The target is an SB domain-containing protein from Pentapetalae, possibly just one domain of it: MLSEQIGEVANAIKKMSQNQLDVAELYKEVMEIEGFDEATLAHAFDYLVDKERVAKAFIVKSVKLKKLWLEDFLNRRESGY

The starting binder is an antibody Fv, with heavy (HC) and light (LC) chains each numbered sequentially: VH: QVQLKESGPGLVAPSQSLSITCTVSGFSLTSDLVNWIRQPPGKGLEWLGMILPSGSTLYNSALKSRLSITKDNSKSQVFLKMNSLQTDDTARYYCARDGLLEGHGGGIDYWGQGTLVTVSA VL: DIQMTQTTSSLSASLGDRVTISCRASHDVKKHLNWYQQKPDGTLKLLIYYTSKLQSGVPSRFSGSGSGTDYSLTISNLEQEDVATYFCQQSNKTPLTFGGGTKLEIK

Computed backbone of the complex, before any changes:
């Protein structure tokens, strides 16, 4: 009885946390990407934190797919010639 | 063409504040970040901080308590303010772009000519 | 903070020589290592970024290599215009830090 009620509360808390962007986790996931310097990753983080749906999708990507997203994101920047 | 140019006071008394304006052209402050770097006469280069396209700032922790970097995107201007100047703050001050180059992040690819600031009684 | 060391502060070479400038980091900088040229008038120019990538407009006689904590800049076929001070700089972590510089002179 009591353990069942605790489980239901734990599930509700888990759902709330899954529906909200965890900014600390986003920061960790972005800043751990290899092959990019800290300033570049900070720039990507600032973009992602402002785009919640994109950020949620980013967090669940594999390491390889995160890097590909970041490369594409940087390539879409304003062209210098 | 990308250009940056610093404008500063030249001579400042100890304990006063330094204000330098960096005017940029050929790129947008909403696309690329700007670094501030200084070089004391006859010495090496010291990074002071940067302002990101978003307006977020990162500072050299050794100087963070005295530094403020801000910008005005519409005027293409970046501002450095440093408080409590001492004679060892005498240096050439540079603003410089990091274009966030493809795939790896960039080096500091365009530099202003620098402006000399002398801190003297 | 990551300290960058260029143990050679001054280097003298002849026109046409091949010179190598060394740079060591106190910690792994994961190839986020850049090279700059400072001319005698104080103007600064990016030469190499991410260890070995040549900046646009830089002559191909400049090259970079290294990994981990040990990096180098090589100038082949040295020319008079190469008289300058050369700085390495890591961008892996802030604060961004520079080596002490290597002054290159033509004898």
């Amino acid at each position: 009885m009591l353990s069942e009620q605790i489980g239901e509360v734990a599930n509700a808390i888990k759902k709330m946390s899954q529906n909200q962007l965890d900014v600390a986790e986003l920061y960790k996931e972005v800043m751990e990407i290899e092959g990019f310097d800290e300033a570049t990753l900070a720039h990507a983080f600032d973009y992602l934190v402002d785009k919640e749906r994109v950020a949620k999708a980013f967090i669940v990507k594999s390491v390889k797919l995160k890097k590909l997203w970041l490369e594409d994101f940087l390539n879409r920047r304003e062209s210098g010639y | 063409q990308v250009q940056l140019k610093e404008s500063g006071p030249g001579l400042v008394a100890p304990s006063q504040s330094l204000s330098i304006t960096c005017t940029v052209s050929g790129f947008s402050l909403t696309s690329d970040l700007v670094n501030w770097i200084r070089q004391p006469p006859g010495k090496g280069l010291e990074w002071l901080g940067m302002i990101l396209p978003s307006g977020s700032t990162l500072y050299n922790s050794a100087l963070k308590s005295r530094l403020s970097i801000t910008k005005d995107n519409s005027k293409s201007q970046v501002f450095l303010k440093m408080n409590s100047l001492q004679t060892d703050d005498t240096a050439r001050y540079y603003c410089a772009r990091d274009g966030l180059l493809e795939g790896h992040g960039g080096g500091i690819d365009y530099w202003g000519q620098g402006t000399l600031v002398t801190v003297s009684a | 903070d990551i300290q960058m060391t260029q143990t050679t502060s001054s280097l003298s070479a002849s026109l046409g020589d091949r010179v190598t400038i060394s740079c060591r980091a106190s910690h792994d900088v994961k190839k986020h290592l850049n090279w700059y040229q400072q001319k005698p008038d104080g103007t600064l120019k990016l030469l190499i970024y991410y260890t070995s990538k040549l900046q646009s407009g830089v002559p191909s006689r400049f090259s970079g290599s290294g990994s981990g904590t040990d990096y180098s800049l090589t100038i082949s076929n040295l020319e008079q215009e190469d008289v300058a001070t050369y700085f390495c700089q890591q961008s892996n972590k802030t604060p961004l830090t520079f080596g002490g510089g290597t002054k290159l002179e033509i004898k």

Every structure and every verdict on binding here comes from computation, not from experiment.

The first trial pairs LC Tyr50→Glu with LC Thr94→Arg, and is predicted to destabilize the complex severely. In the parent (the best design so far), LC Thr94 hydrogen-bonds to target Glu38 through both backbone and side chain, while LC Tyr50 only grazes target Gly35. Arginine may be too long to replace that short hydroxyl bond, but the variant cannot be placed reliably, so the cause stays open.

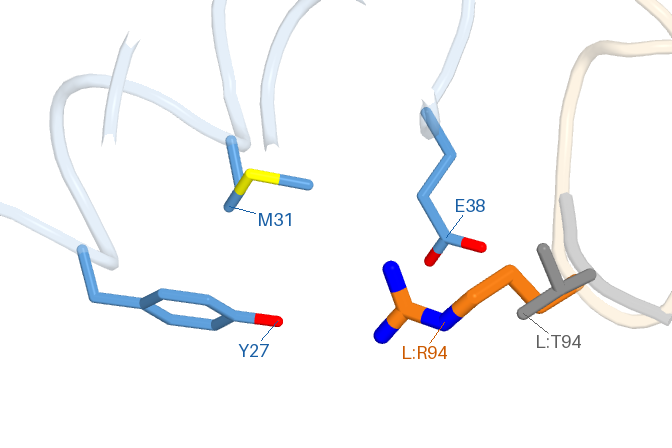
LC Thr94→Arg overlaid on the parent pose near target Glu38, with the old side chain gray, the new one orange and target residues blue. These views use one predicted model apiece and draw its polar contacts as dashes; the discussion ignores those that don't recur across predictions.

HC Leu100→Ser with LC Thr94→Ala leaves the score essentially level, so the parent stays. HC 100 trades packing against target Thr40, His43 and Arg77 for hydrogen bonds to Asp37 and Thr40, while HC Leu101 picks up target His43 and HC Glu102 pairs with target Arg77. LC Ala94 keeps the backbone bond to target Glu38, so the lost hydroxyl is either dispensable or compensated.

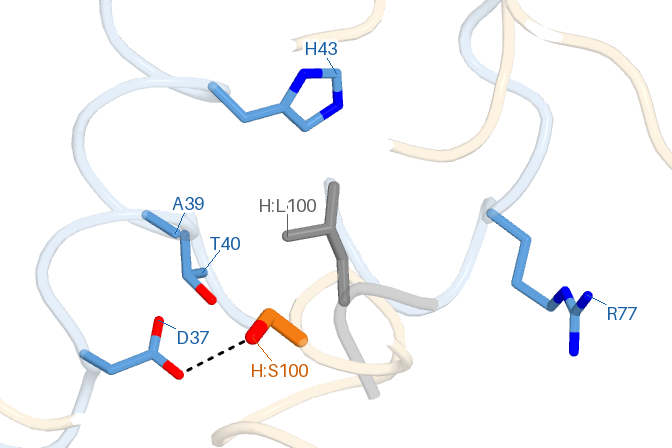
HC Leu100→Ser among target Asp37, Thr40, His43 and Arg77.

With HC Asp32→Asn and LC Asn92→Leu, the modelled interface deteriorates sharply, and no dependable pose emerges. The parent's HC Asp32 forms a salt bridge with target Arg77, which a neutral amide cannot reproduce. LC Asn92 meets target Glu38 backbone to backbone, as leucine could in principle, so the lost charge is a plausible but unproven culprit.

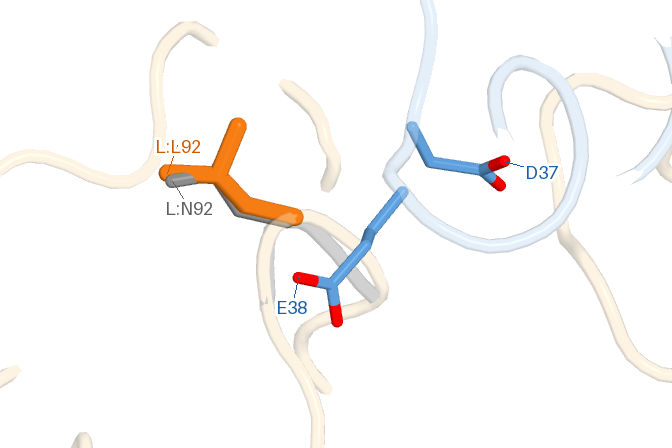
LC Asn92→Leu overlaid on the parent pose beside target Asp37 and Glu38.

HC Gly103→Asp and LC Ser91→Glu together score about the same as the parent and are not kept. Both positions originally skim the target's Gly35–Glu38 stretch, but the variant docks differently, with LC Glu91 contacting target Ser62 and Val63 and forming a salt bridge to Lys64. The similar score therefore describes another interface and says little about the original site.

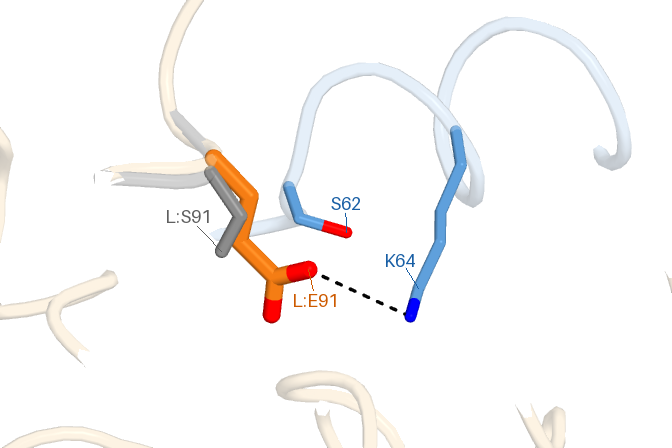
LC Ser91→Glu near target Ser62 and Lys64, with the parent overlaid on the new pose.

Combining HC Pro53→Leu with HC Gly105→Ala gives a design far inferior by the score. The proline rests against target His43, and the glycine lies at the edge of target Asp37 and Thr40. Both residue types have unusual backbone preferences, so replacing them may disturb the loops, though there is no trustworthy pose to check.

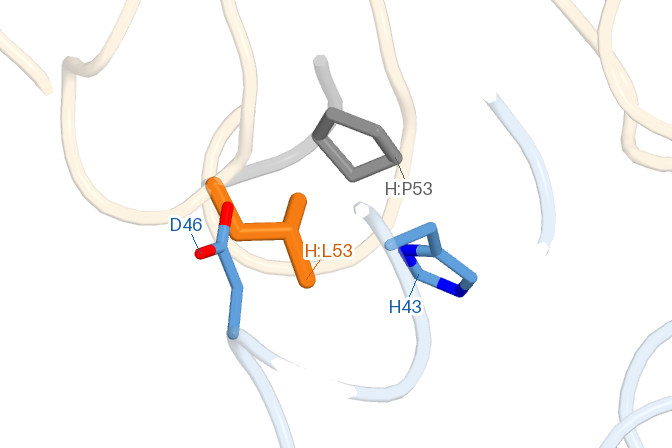
HC Pro53→Leu beside target His43 and Asp46.

HC Leu100→Phe with LC Asn92→Tyr is predicted to stabilize the complex, and this design becomes the parent. HC Phe100 still packs against target Thr40 and His43, though no longer Arg77. LC Tyr92 preserves the backbone bond to target Glu38 and adds packing against Phe36, while LC His32 gains a hydrogen bond to the target Gly35 backbone. A closer fit around this target loop may explain the gain, but neither mutation is tested alone.

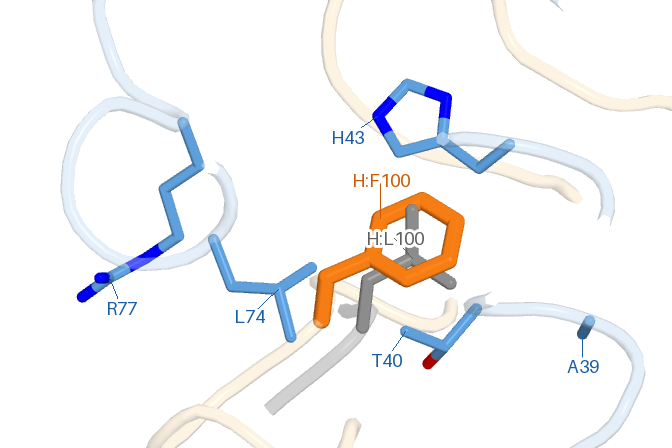
HC Leu100→Phe among target Thr40, His43, Leu74 and Arg77.

Next come HC Ser56→Val and HC Gly103→Ile, and the modelled interface deteriorates badly, with no convincing placement. Valine cannot make the serine's hydrogen bond to target Asp46, and isoleucine adds bulk where the glycine brushes target Phe36, Leu74 and Asn75. Either could be responsible.

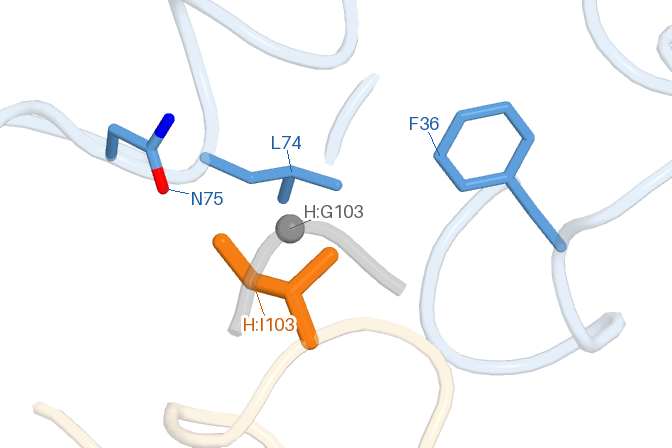
HC Gly103→Ile near target Phe36, Leu74 and Asn75.

At the same positions, HC Ser56→Gly with HC Gly103→Arg is also far inferior by the score. The pose shifts, and neither new residue holds a lasting contact with the target. Both trials remove the hydroxyl that bonds to target Asp46, which suggests that it matters, although both also enlarge HC 103.

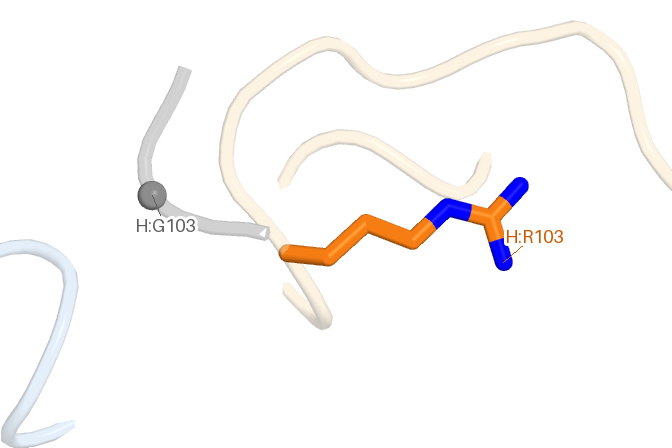
HC Gly103→Arg with the parent overlaid on the new pose and no target residue near enough to draw.

LC His32→Lys plus LC Lys93→Asn is predicted to destabilize the complex greatly. LC His32 bonds to the target Gly35 backbone and lies against Phe36 and Asp37, whereas LC Lys93 hardly reaches target Glu38. The variant's pose is uncertain, but a flexible lysine seems a poor substitute for a compact ring that both packs and hydrogen-bonds.

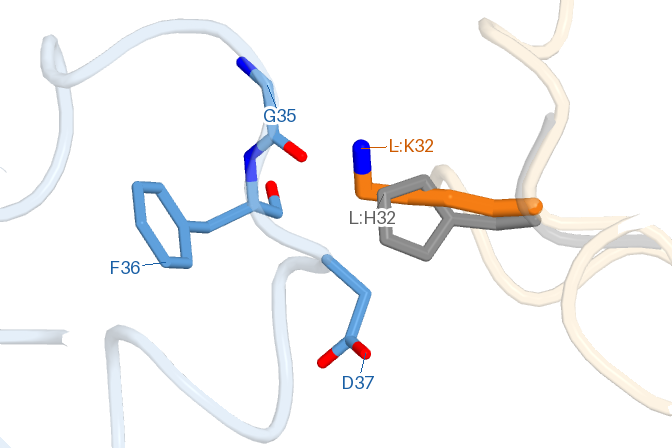
LC His32→Lys overlaid on the parent pose by target Gly35, Phe36 and Asp37.

Introducing HC Leu52→Phe and HC Gly105→Phe makes the design markedly inferior by the score. Yet HC 52 extends its packing from target Ala42 to Ala39 and His43, and HC 105 goes from glancing contact to packing against target Asp37, Ala39 and Thr40. The contacts do not explain the loss, though crowding or burial of the Asp37 charge might.

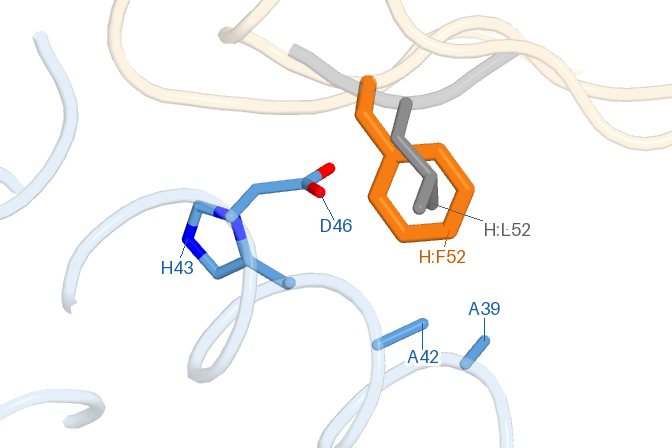
HC Leu52→Phe beside target Ala39, Ala42, His43 and Asp46.

LC Ser91→Thr with the reversion LC Tyr92→Asn makes no appreciable difference to the score, and the parent is retained. The tyrosine's packing against target Phe36 disappears, as does the bond from LC His32 to target Gly35. In exchange, LC Thr91 and the HC Gly106 backbone hydrogen-bond to target Asp37, which may offset those losses.

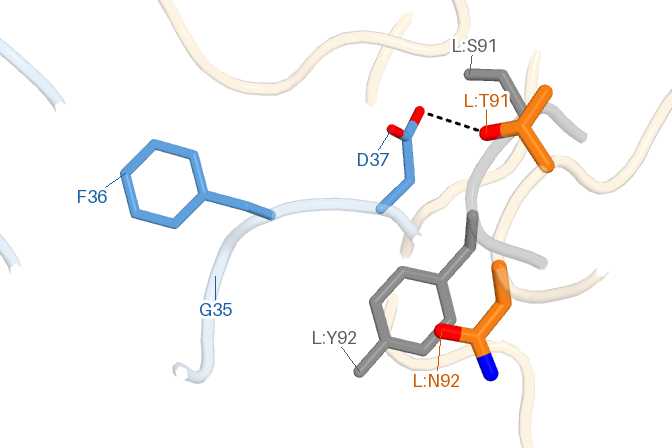
LC Tyr92→Asn and LC Ser91→Thr near target Gly35, Phe36 and Asp37.

With HC Ser54→Arg and HC Gly103→Val, the modelled interface improves, and both are carried forward. HC 54 gives up its hydrogen bond to target Asp46 but lies along Asp46 and Tyr47 and reaches Asp50 for a salt bridge, a good match of length and charge to an acidic helix face. HC Val103 packs against target Glu71 and Leu74, so this position can accept a side chain. The pose shifts too: HC Phe100 moves onto target Ala39 and bonds to Thr40 through its backbone, leaving target His43 to HC Leu101.

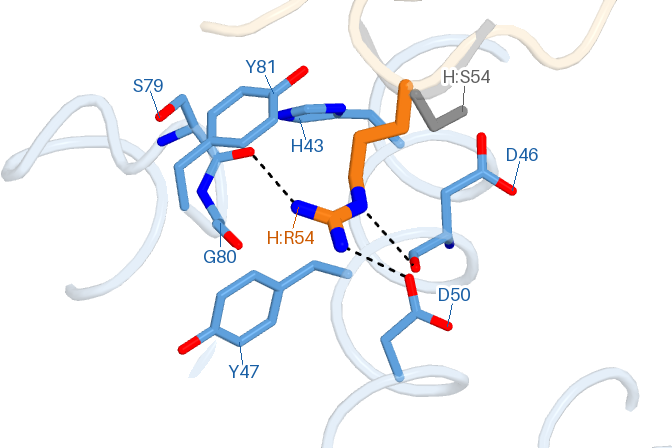
HC Ser54→Arg with target Asp46, Tyr47, Asp50 and Tyr81.

HC Pro53→Tyr together with LC Tyr92→Phe is predicted to destabilize the complex heavily, leaving no credible pose. Phenylalanine should be able to keep much of the tyrosine's packing along target Gly35 to Asp37. Suspicion falls more on losing the proline against target His43, since both variants that replace it fare poorly, though each carries another mutation.

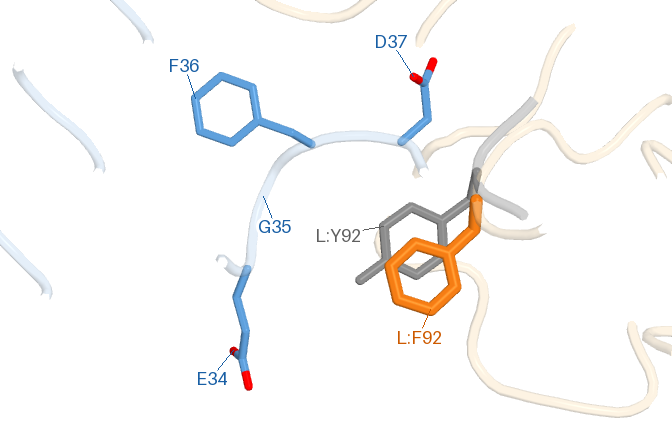
LC Tyr92→Phe alongside target Glu34, Gly35, Phe36 and Asp37.

The pairing of HC Met50→Leu and HC Leu52→Tyr is far inferior by the score. The parent residues cover target Ala39 and Ala42, respectively, where tiny side chains let the helix approach closely. The variant has no reliable pose, but both aromatics tried at HC 52 accompany large losses, hinting at limited room.

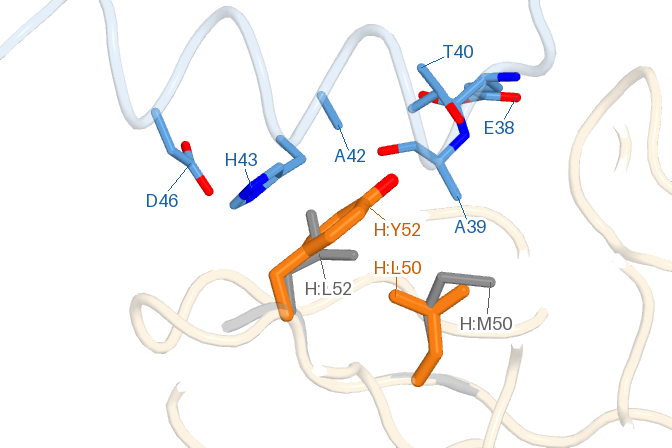
HC Leu52→Tyr and HC Met50→Leu overlaid on the parent pose near target Ala39, Ala42 and His43.

When HC Leu58→Thr is joined by LC His32→Arg, the modelled interface deteriorates steeply and the docking becomes uncertain. HC Leu58 is peripheral to target Ala39 and Ala42, while LC His32 bonds to target Gly35 and packs against Asp37. As with lysine, a long cation apparently cannot stand in for this histidine, despite the acidic surroundings.

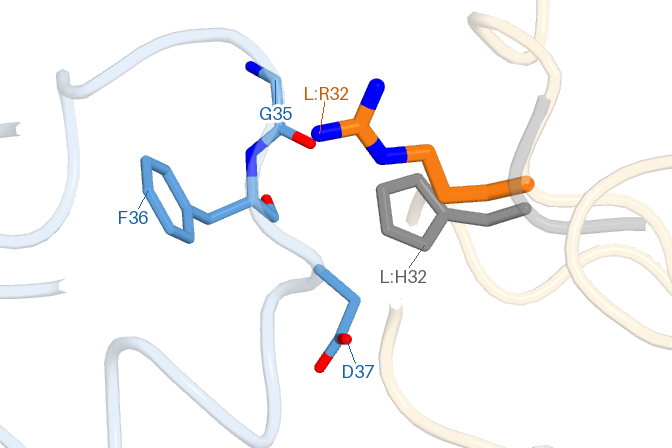
LC His32→Arg overlaid on the parent pose by target Gly35, Phe36 and Asp37.

HC Asp32→Gly with LC Lys30→Tyr is predicted to destabilize the complex substantially. The tyrosine finds target Gly35, where the lysine only skirts Glu34, but HC 32 loses its salt bridge to target Arg77. HC Phe100 also loses its bond to target Thr40, and HC Val103 leaves target Glu71 and Leu74. The aspartate may help seat the heavy chain in this parent.

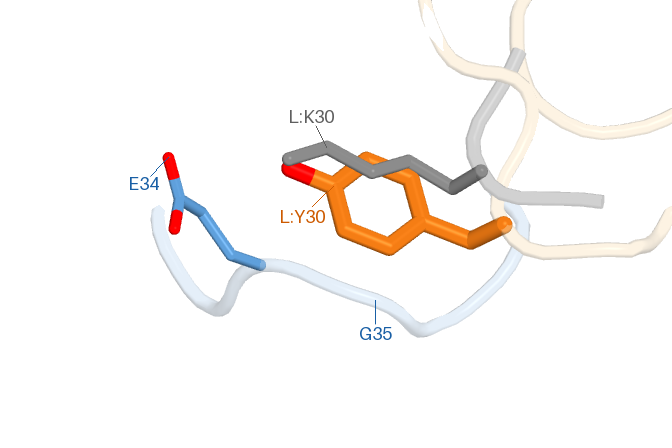
LC Lys30→Tyr next to target Glu34 and Gly35.

HC Asp98→Arg and HC Phe100→Gln yield a design that is superior by the score and becomes the parent. HC Asp98 has no persistent target contact, whereas the arginine forms a salt bridge with target Asp37 and a hydrogen bond to Thr40, bringing positive charge to an acidic patch. HC 100 leaves target Ala39 and Thr40 to pack against Arg77 and hydrogen-bond to its side chain and backbone. The salt bridge from HC Asp32 to target Arg77 disappears, so that bridge seems expendable when the glutamine takes over.

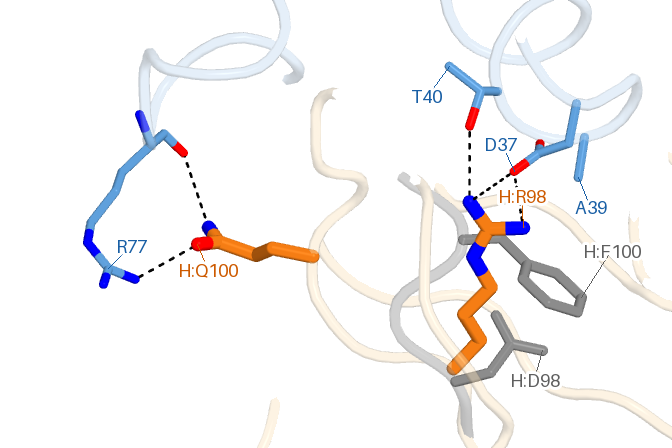
HC Phe100→Gln and HC Asp98→Arg near target Asp37, Thr40 and Arg77, with the parent overlaid on the new pose.

HC Leu101→Pro with HC Glu102→His leaves the score about where it was, and neither is adopted. The proline keeps the leucine's contact with target His43 and adds Thr40 and Leu74, while the histidine packs against target Glu78, replacing a glutamate that scarcely makes contact. The extra packing brings no evident predicted benefit.

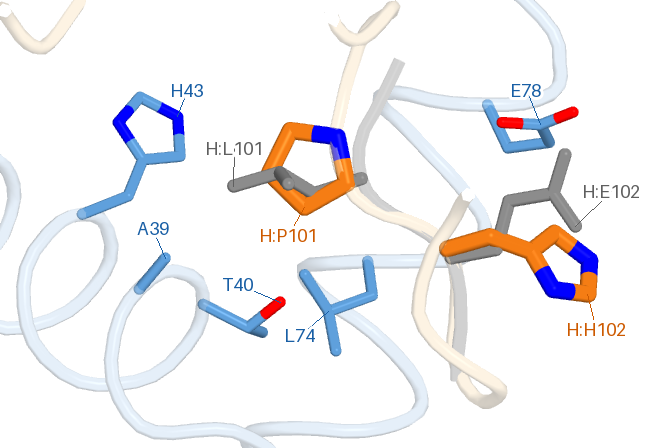
HC Leu101→Pro and HC Glu102→His among target Thr40, His43, Leu74 and Glu78.

The best design overall carries HC Arg54, Arg98, Gln100 and Val103 together with LC Tyr92. It is far superior to the start by the score, and its interface is predicted with confidence.

Its sequence is: VH: QVQLKESGPGLVAPSQSLSITCTVSGFSLTSDLVNWIRQPPGKGLEWLGMILPRGSTLYNSALKSRLSITKDNSKSQVFLKMNSLQTDDTARYYCARRGQLEVHGGGIDYWGQGTLVTVSA VL: DIQMTQTTSSLSASLGDRVTISCRASHDVKKHLNWYQQKPDGTLKLLIYYTSKLQSGVPSRFSGSGSGTDYSLTISNLEQEDVATYFCQQSYKTPLTFGGGTKLEIK

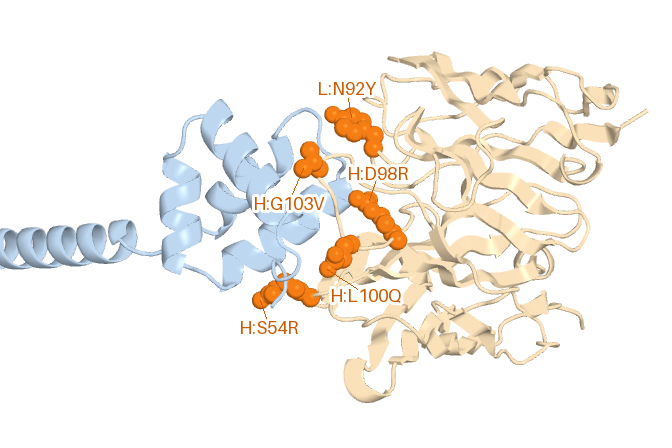
The whole final complex, with the target pale blue, the binder pale orange and side chains that differ from the start as orange spheres.

Against this target, the predictions favor well-placed positive charge: HC Arg54 opposite target Asp50, HC Arg98 opposite target Asp37, and LC Lys30 opposite target Glu34. They favor a small hydroxyl at HC 56 for target Asp46 and a polar partner for target Arg77, here HC Gln100. The target's Gly35–Glu38 stretch suits rings and hydrogen bonds, supplied by LC His32, Tyr92 and Thr94. Along the helices, modest hydrophobic side chains do best: HC Met50, Leu52, Pro53 and Leu101 over target Ala39, Ala42 and His43, and HC Val103 against target Glu71 and Leu74.

The predictions disfavor aromatics at HC 52, side chains at HC 105, long cations at LC 32, and replacement of HC Asp32, Pro53 or Ser56. Because the mutations all come in pairs, these single-position preferences remain inferences. Overall, the models favor matching charge and hydrogen bonding within a snug fit over simply adding contacts.